# Fitting an antibody Fv to an AraC-type arabinose-binding domain

This site asked a binder to cover exposed aromatic and aliphatic side chains while accommodating the acids and bases scattered among them. Burying a hydrophobic patch is usually favorable, but stripping water from a neighboring charge is costly unless a partner is supplied. The target was an AraC-type arabinose-binding/dimerisation domain-containing protein from a marine metagenome, and the binder was an antibody Fv. All structures and binding effects described here were computed, not measured.

Target sequence: MERYYLLFRHRPNWFPFNILIHRMLDNDHGEGVHNHTCPYITIILKGGYWETTSKGKFWRKPGYIGFRSADHLHRVDLEKNVNTMTLFIPGPFGTRKTKRADYKTNF

Starting design: VH: QVQLVQSGAEVKKPGASVKVSCKGSGYTYNDRDVHWVRQAPGQRLEWIGEILAWFGKGRYNQKFKGRVTLTVDISASTAYMELSSLRSEDTAVYYCAREEYGRPFQFIWGQGTLVTVSS VL: DVVMTQSPLSLPVTPGEPASISCRSSQSLQLKDNFNALNWYLQKPGQSPQLLIYGASERDSGVPDRFSGSGSGTDFTLKISRVEAEDVGVYYCMQYAQEPLTFGQGTKVEIK

Predicted starting complex, target first:
């Protein structure tokens, strides 16, 4: 995965959000089920991916907008020949109530 | 190498229930979803549903709503399908099909389990 | 439900000759310009189904190159450039664009 920071490379703790582009690569198989340390918005700009949640398995296509709490658990699987880009907007630095380790600070 | 071994053939009366097991060998099985598919004599393959393995949650073809329960025992690497209120048209070979690691809907299939429902 | 329709349902072939199987869906299976959610399976006599083609056109590992898949949207084709005796069995298309997953009726390929 490649991350392109559009607003802050190192977000100040007092600032309530950041804006990133994620370029997901075709050899990035989904990691296991995970969540994030903060709420976020994700928007698919190009490509698509399979998202598995407790409600099912969904193909997310360009134009998809996900509003997610920090507790949202999912698995993402890429199709081999599909290159995917997303806009990622992490919200305020939140509580670390996760089943996985906290994500490092690049948000 | 991943292999799926299903429980043996069963003969049931109408109104009974059947529970088919599907044991996996292979060390990445525990977080991959398992689908169930059946084939009645002379009929097409029919998707029953899937168990979302990490979540322990079944998703079902509406045709089977209320009669099928899919479960998984992660520690035993075993998925189960239970079908209740059996009818003669439920006579079929039942397959489990596991998604390959990182590859949704690309299945490795079990050998099949014949379930016969007769009076 | 997405209805999958295969043609022909029975396909007697002479070894060494080409074979072609059609699969049509009642709704588009195209999820991306170059990605269609359609797989082809072969069920040989006495065996469980095995994957041949995924994503309409991609051969699974170990599948001979005489098998090829093509098509987009609602119309798909599996071709066997030269049929061999080991290719007999029932061929199924399967869509995974939406639940429930649905299969074609099957095409029985047999040596005449």
């Amino acid at each position: 995965m490649e991350r392109y920071y559009l607003l802050f490379r190192h977000r100040p703790n007092w600032f309530p959000f950041n804006i990133l582009i994620h370029r997901m690569l075709d050899n990035d198989h989904g990691e296991g089920v995970h969540n994030h340390t903060c709420p976020y918005i994700t928007i698919i700009l190009k490509g698509g991916y399979w998202e598995t949640t407790s409600k099912g398995k969904f193909w997310r296509k360009p134009g998809y907008i996900g509003f997610r709490s920090a507790d949202h658990l999912h698995r993402v699987d890429l199709e081999k020949n599909v290159n995917t880009m997303t806009l990622f907007i992490p919200g305020p630095f939140g509580t670390r109530k996760t089943k996985r380790a906290d994500y490092k600070t690049n948000f | 190498q991943v292999q799926l071994v299903q429980s043996g053939a069963e003969v049931k009366k109408p109104g009974a229930s059947v529970k088919v097991s599907c044991k996996g060998s292979g060390y990445t099985y525990n977080d991959r979803d398992v689908h169930w598919v059946r084939q009645a004599p002379g009929q097409r393959l029919e998707w029953i549903g899937e168990i979302l393995a990490w979540f322990g949650k079944g998703r079902y073809n509406q045709k089977f709503k209320g009669r099928v329960t899919l479960t998984v025992d992660i520690s035993a690497s075993t998925a189960y399908m239970e079908l209740s209120s059996l009818r003669s048209e439920d006579t079929a070979v039942y397959y489990c099909a596991r998604e390959e690691y990182g590859r949704p809907f690309q299945f490795i299939w079990g050998q099949g389990t014949l379930v016969t429902v007769s009076s | 439900d997405v209805v999958m329709t295969q043609s022909p349902l029975s396909l007697p072939v002479t070894p060494g000759e080409p074979a072609s199987i059609s699969c049509r869906s009642s709704q588009s299976l195209q999820l991306k310009d170059n990605f269609n959610a359609l797989n082809w399976y072969l069920q040989k006599p006495g065996q469980s189904p095995q994957l041949l083609i995924y994503g309409a056109s991609e051969r699974d590992s170990g599948v001979p190159d005489r098998f090829s898949g093509s098509g987009s949207g609602t119309d798909f084709t599996l071709k066997i450039s030269r049929v061999e005796a080991e290719d007999v069995g029932v061929y199924y298309c399967m869509q995974y664009a939406q639940e429930p997953l649905t299969f074609g009726q099957g095409t029985k390929v047999e040596i005449k």

Numbering runs sequentially along each chain, with binder residues marked VH or VL. Each mutant was made from, and compared with, the best design so far, and its edits were carried forward only where stated.

## 1. VH Trp54→Leu

VH Trp54, in CDR-H2, rested against target Val33. Leucine was predicted to leave the stability of the complex essentially unchanged. It still reached Val33, suggesting that a smaller hydrophobic group sufficed, although VH Phe55 lost that contact and VL Glu58 lost its hydrogen bond to target Asn81.

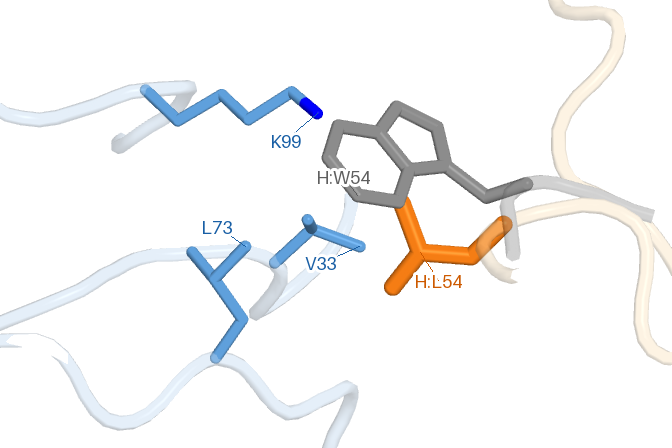
VH Trp54→Leu is shown with the old side chain in gray, the new one in orange, and target Val33, Leu73 and Lys99 in blue. Each close-up shows one of several predicted models, with close polar atoms joined by dashes; a bond that most other predictions lack is treated as absent in the text.

## 2. VH Leu52→Asp/Phe55→Tyr

In the same loop, VH Leu52 grazed the target turn between Thr52 and Lys57, while VH Phe55 nestled among target Val33, Thr53, Ser54 and Leu73. The pair was predicted to destabilize the complex severely, and no reliable pose emerged. A buried carboxylate or an added hydroxyl could each have been costly, but their effects were not separated.

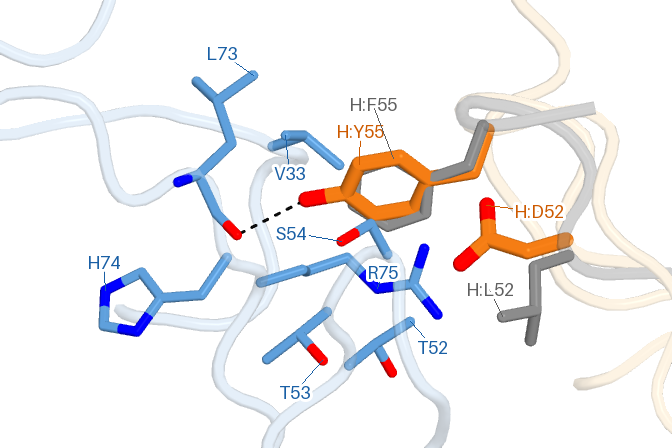
VH Leu52→Asp/Phe55→Tyr is shown with target Val33, Thr53, Ser54 and Leu73.

## 3. VH Phe55→Gln

Here only the VH Phe55 ring, lying against target Val33 and Leu73, was replaced. A large destabilization was predicted, and the binder could not be placed with confidence. A flexible, polar amide was probably a poor substitute for a broad nonpolar face.

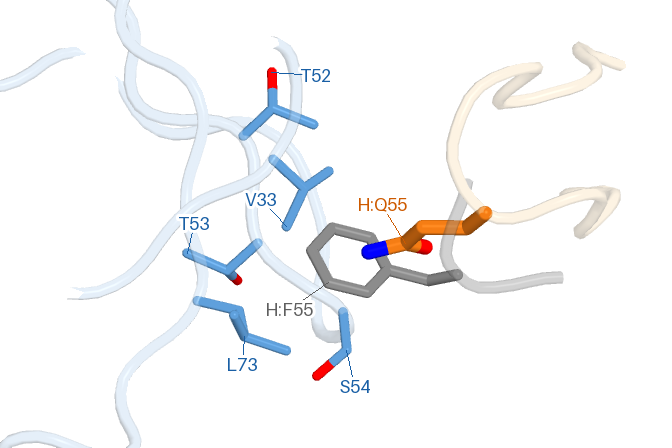
VH Phe55→Gln appears among target Val33, Thr52, Thr53, Ser54 and Leu73.

## 4. VH Lys57→Gln

VH Lys57, also in CDR-H2, only brushed target Ser54. Glutamine made no appreciable difference to predicted stability. Its contact was equally faint, as suited a peripheral position, and a new contact between VH Tyr101 and target Gly30 brought no evident benefit.

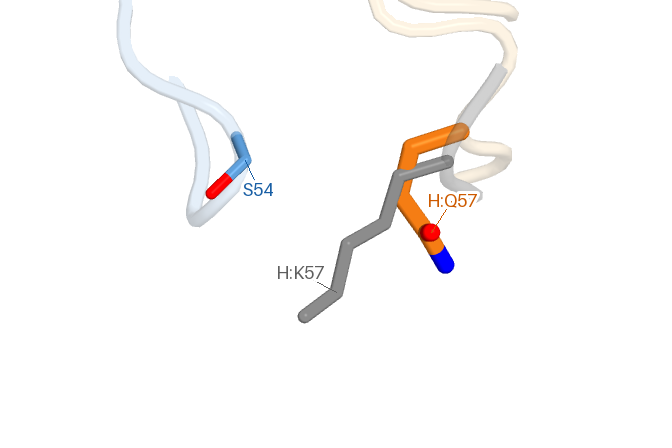
VH Lys57→Gln is drawn beside target Ser54.

## 5. VH Leu52→Gln

This edit changed VH Leu52 alone, at its glancing contact with the turn around target Gly56. It was predicted to destabilize the complex greatly, leaving no dependable pose. Such light contacts hardly explained the loss. Leucine may have supported the shape of CDR-H2 or shielded nearby salt bridges in a way that polar residues could not.

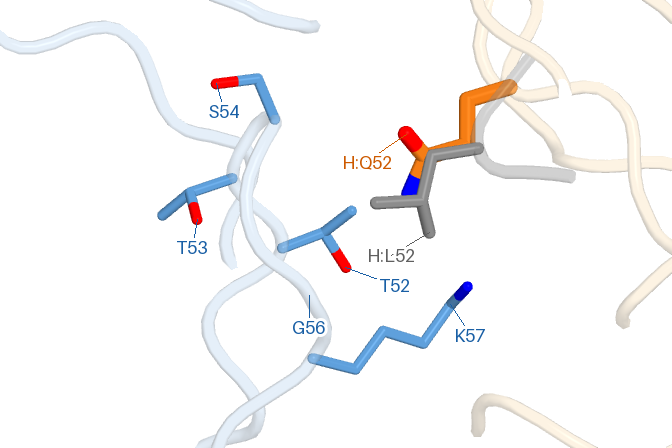
VH Leu52→Gln is shown with target Thr52, Thr53, Ser54, Gly56 and Lys57.

## 6. VH Gly102→Arg

VH Gly102, in CDR-H3, lay just within reach of target His29, Asp77 and Leu78. Arginine was predicted to stabilize the complex markedly and was carried forward.

The new side chain formed a salt bridge with target Asp77 and hydrogen bonds to the backbone of target His29 and Val76. Meanwhile, VH Arg32 gave up its own bridge to Asp77 and its close approach to the like-charged target Arg75. VL Asn34 gained a hydrogen bond to the backbone of target Asn81, and VL Phe35 met target Trp50. The likely advantage was a better-placed guanidinium group that could satisfy an acid and backbone carbonyls together.

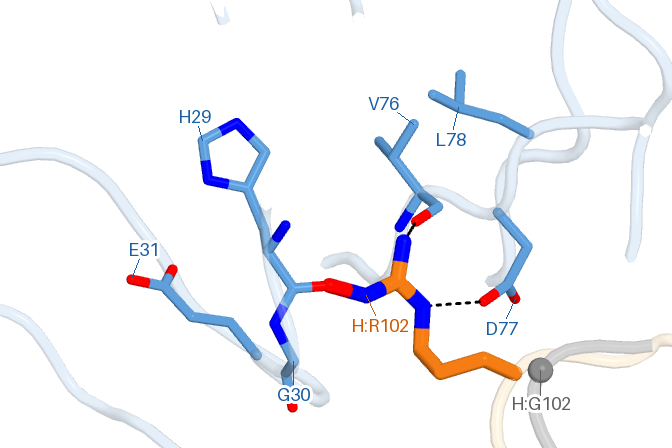
VH Gly102→Arg is shown with target His29, Val76, Asp77 and Leu78.

## 7. VL Leu31→Tyr

In CDR-L1, VL Leu31 lay across target Trp50 and Trp59, with its backbone hydrogen-bonded to the latter. Predicted stability stayed about level. Tyrosine kept only the packing against Trp59, while VL Lys32 left target Gly47 and the VL Asn34 hydrogen bond disappeared. The larger ring may have compensated for these losses.

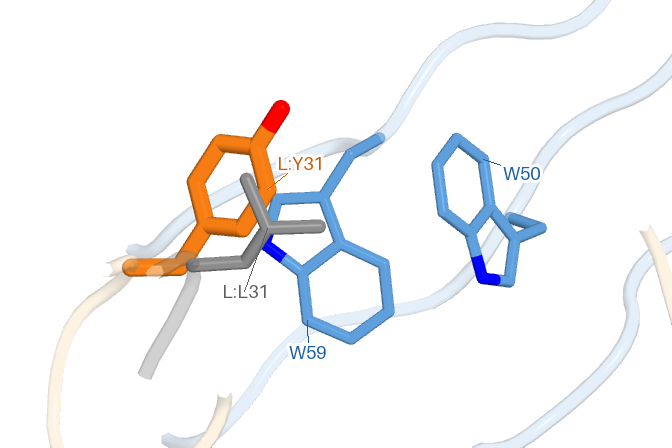
VL Leu31→Tyr appears beside target Trp50 and Trp59.

## 8. VH Trp54→Glu/Tyr101→Met

VH Trp54 now covered target Val33 and Leu73, and VH Tyr101 in CDR-H3 skimmed target Gly30 and Glu31. Together, the edits were predicted to destabilize the complex. Glutamate touched Val33, bonded to its backbone and paired with target Arg75, while methionine scarcely reached Glu31. The pose shifted, however, and the VL Asn34 hydrogen bond was lost. The new polar contacts perhaps failed to repay the cost of desolvation, though either edit could have been responsible.

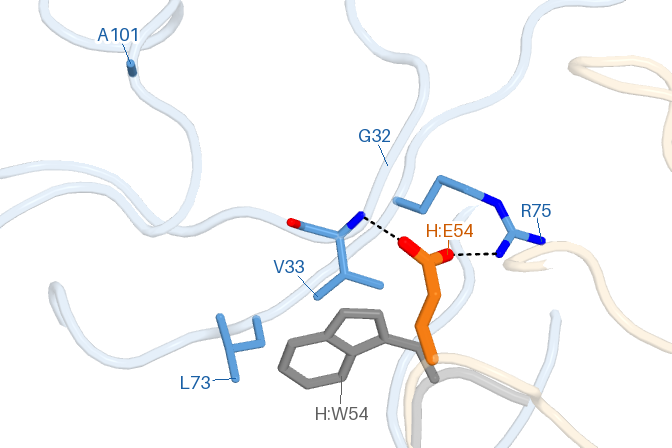
VH Trp54→Glu is drawn with target Val33, Leu73 and Arg75.

## 9. VH Asp31→Ile/Trp54→Tyr

The backbone of VH Asp31, in CDR-H1, hydrogen-bonded to target Arg75, and VH Trp54 lay on target Val33 and Leu73. This mutant was predicted to be about as stable as the best design so far. Isoleucine made no lasting contact, and tyrosine retained only Val33. As with leucine earlier, VH position 54 seemed tolerant of another largely hydrophobic residue.

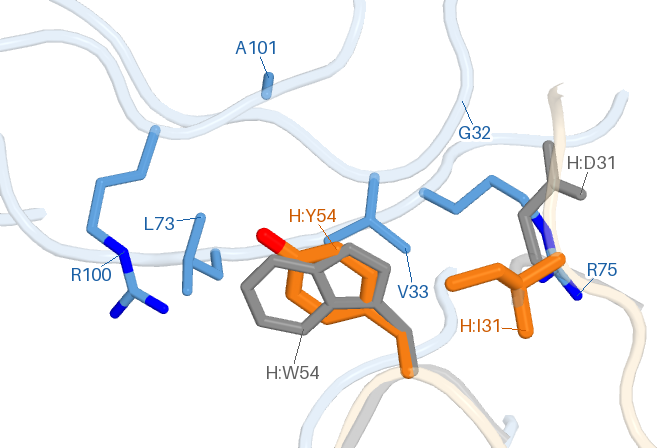
VH Asp31→Ile/Trp54→Tyr is shown with target Val33, Leu73, Arg75 and Arg100.

## 10. VH Tyr29→Asp/Ala53→Val

Neither VH Tyr29 in CDR-H1 nor VH Ala53 in CDR-H2 touched the target consistently. Changing both was predicted to destabilize the complex. The replacements also made no steady contact, but the binder moved. VH Arg32 returned to target Arg75 and Asp77, VH Leu52 left target Gly56, and VH Arg102 lost its bond to the target Val76 backbone. An indirect effect on loop shape seemed plausible.

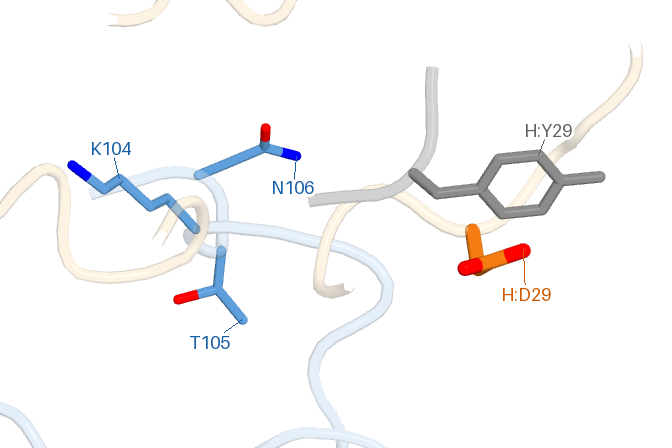
VH Tyr29→Asp is shown with target Lys104, Thr105 and Asn106.

## 11. VH Lys57→Tyr

VH Lys57, still making only a marginal contact with target Ser54, was exchanged for an aromatic residue. The prediction was a less stable complex. Tyrosine settled against Ser54, but the VL Asn34 hydrogen bond was lost. Since mutant 7 had lost that bond without penalty, the contacts did not fully explain the result.

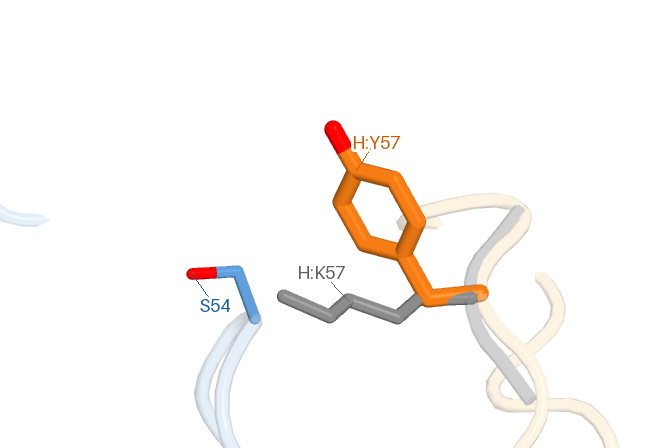
VH Lys57→Tyr appears next to target Ser54.

## 12. VH Asn30→Met

VH Asn30, in CDR-H1, lightly touched target Tyr103. Methionine was predicted to destabilize the complex. It found no steady partner, and VH Trp54 traded target Leu73 for Tyr103. That rearrangement, or a hydrophobic side chain left exposed, may have accounted for the loss.

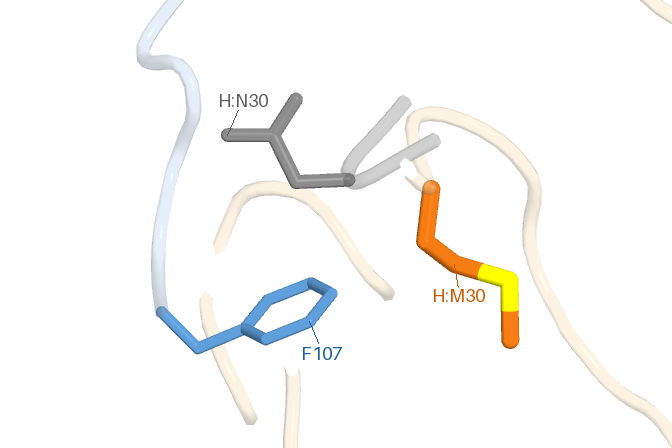
VH Asn30→Met is shown with target Phe107, with the old binder laid onto the new pose.

## 13. VH Pro104→Gly

VH Pro104, in CDR-H3, pressed against target Trp50 and Asp77. With glycine, the predicted destabilization was severe, and no trustworthy pose remained. The edit removed a packing surface and freed a constrained backbone, both of which probably mattered.

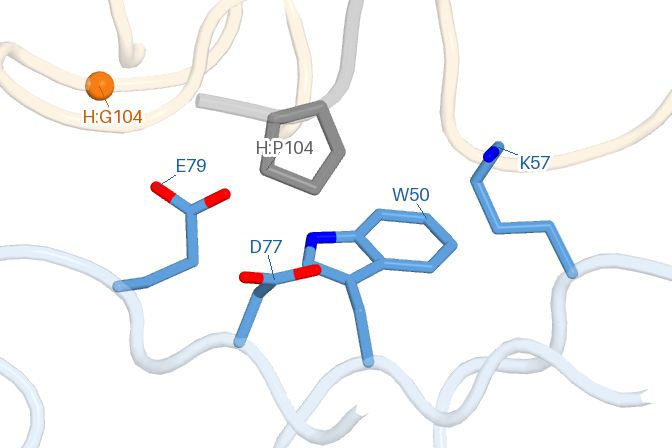
VH Pro104→Gly is laid onto the earlier pose, with target Trp50, Lys57, Asp77 and Glu79.

## 14. VH Phe55→Ser/Arg98→Met

VH Phe55 contacted target Val33, Leu73 and Thr52 through Ser54, whereas VH Arg98, at the base of CDR-H3, had no regular target partner. The combination was predicted to destabilize the complex strongly. Neither new residue held a contact. In a shifted pose, VH Leu52 and Trp54 met target Thr52, and VH Asp31 paired with target Arg100. Loss of the ring was a likely cause, given mutant 3, although the second edit may have contributed.

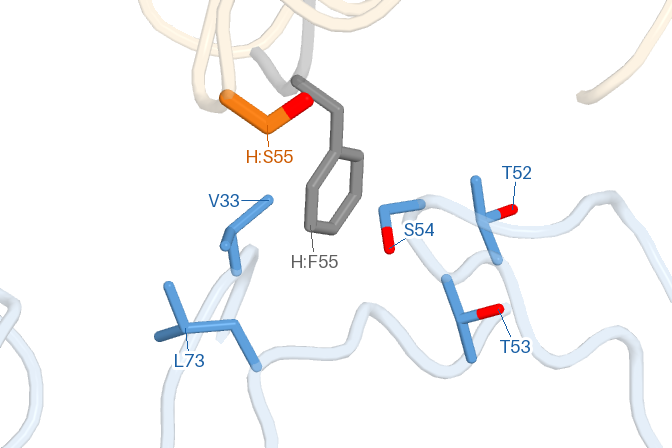
VH Phe55→Ser is drawn among target Val33, Thr52, Thr53, Ser54 and Leu73.

## 15. VH Asn30→Lys

VH Asn30, at the fringe of target Tyr103, was this time replaced by a basic residue. Lysine was predicted to stabilize the complex and was kept. Its only notable neighbor was target Arg100, a like charge, so direct contacts did not explain the gain. A charged tip may simply have suited this edge better than nonpolar methionine had.

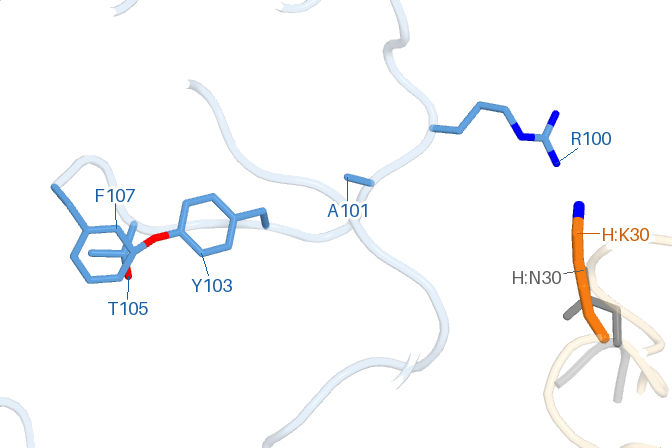
VH Asn30→Lys is shown with target Arg100, Tyr103 and Phe107.

## 16. VL Asn34→Gly

VL Asn34, in CDR-L1, hydrogen-bonded to the backbone of target Asn81. Removing its side chain was predicted to destabilize the complex. Glycine made no persistent contact, VL Phe35 came away from target Trp50 and Trp59, and VL Glu58 lost a salt bridge to target Lys80. Asparagine probably helped to position the adjacent ring as well as supplying its own bond.

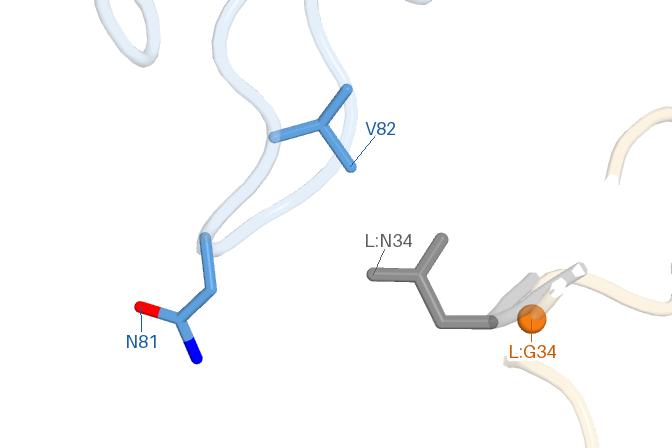
VL Asn34→Gly appears with target Asn81 and Val82.

## 17. VH Glu99→Trp/VL Phe35→Tyr

VH Glu99, in CDR-H3, formed a salt bridge with target Lys57, and VL Phe35 leaned on target Trp50, Trp59 and Glu79. These edits were predicted to destabilize the complex sharply, and the binding geometry became uncertain. Replacing a charge partner with a bulky indole seemed the likelier cause, but the tyrosine was never tested alone.

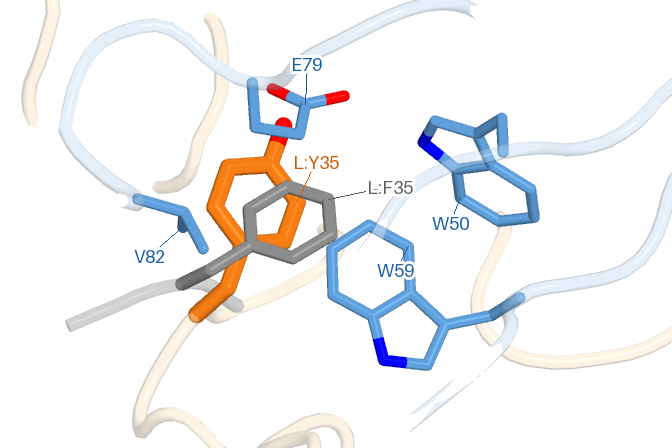
VL Phe35→Tyr is laid onto the earlier pose, with target Trp50, Trp59, Glu79 and Val82.

## 18. VL Lys32→Ala/Glu58→Asn

VL Lys32 grazed target Gly47, Trp59 and Val82, while VL Glu58, in CDR-L2, paired with target Lys80 and hydrogen-bonded to target Asn81. The double mutant was predicted to stabilize the complex, and both edits were retained. Alanine fitted against Val82, asparagine kept only faint contact with Lys80 and Asn81, and VH Arg102 gained a hydrogen bond to the target Asp28 backbone. Closer nonpolar packing may have outweighed the lost salt bridge, though neither edit could be credited separately.

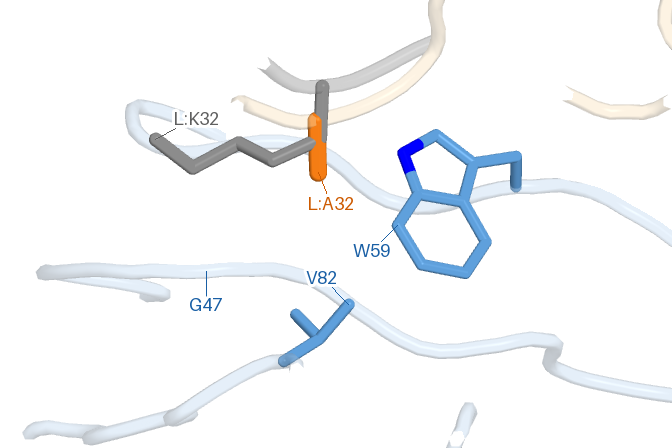
VL Lys32→Ala is shown with target Gly47, Trp59 and Val82.

## The best design and what the site favored

Mutant 18 was the best overall, combining VH Asn30→Lys/Gly102→Arg with VL Lys32→Ala/Glu58→Asn. Its interface was modelled with confidence, and its complex was predicted to be far more stable than the starting one.

Final design: VH: QVQLVQSGAEVKKPGASVKVSCKGSGYTYKDRDVHWVRQAPGQRLEWIGEILAWFGKGRYNQKFKGRVTLTVDISASTAYMELSSLRSEDTAVYYCAREEYRRPFQFIWGQGTLVTVSS VL: DVVMTQSPLSLPVTPGEPASISCRSSQSLQLADNFNALNWYLQKPGQSPQLLIYGASNRDSGVPDRFSGSGSGTDFTLKISRVEAEDVGVYYCMQYAQEPLTFGQGTKVEIK

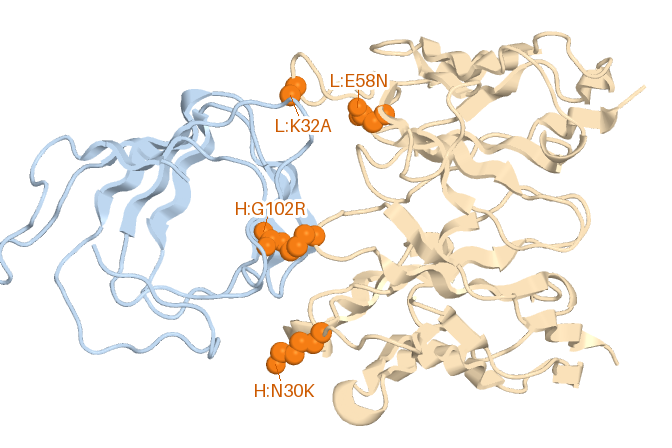
The whole final complex is shown with the target in pale blue, the binder in pale orange, and side chains that differ from the start as orange spheres.

The predictions favored two nonpolar patches combined with well-paired charges. On one patch, VH Phe55 and Leu52 covered target Val33, Leu73 and the turn around Ser54. On the other, VH Pro104 and Phe105 joined VL Leu31, Phe35 and Tyr96 around target Trp50 and Trp59, with VL Asn34 bonded to the target backbone nearby. The acids VH Asp33, Glu50 and Glu99 met the basic pair of target Lys57 and Arg75, although none was tested alone. The largest predicted gain came from arginine at VH 102, which engaged target Asp77 and the surrounding backbone.

The edges allowed more freedom. VH 54 accepted leucine or tyrosine, VL 31 accepted tyrosine, VH 30 favored lysine, and alanine at VL 32 was favored together with asparagine at VL 58. The predictions argued against polar replacements at VH 52 and 55, glycine at VH 104 or VL 34, methionine at VH 30 and tyrosine at VH 57.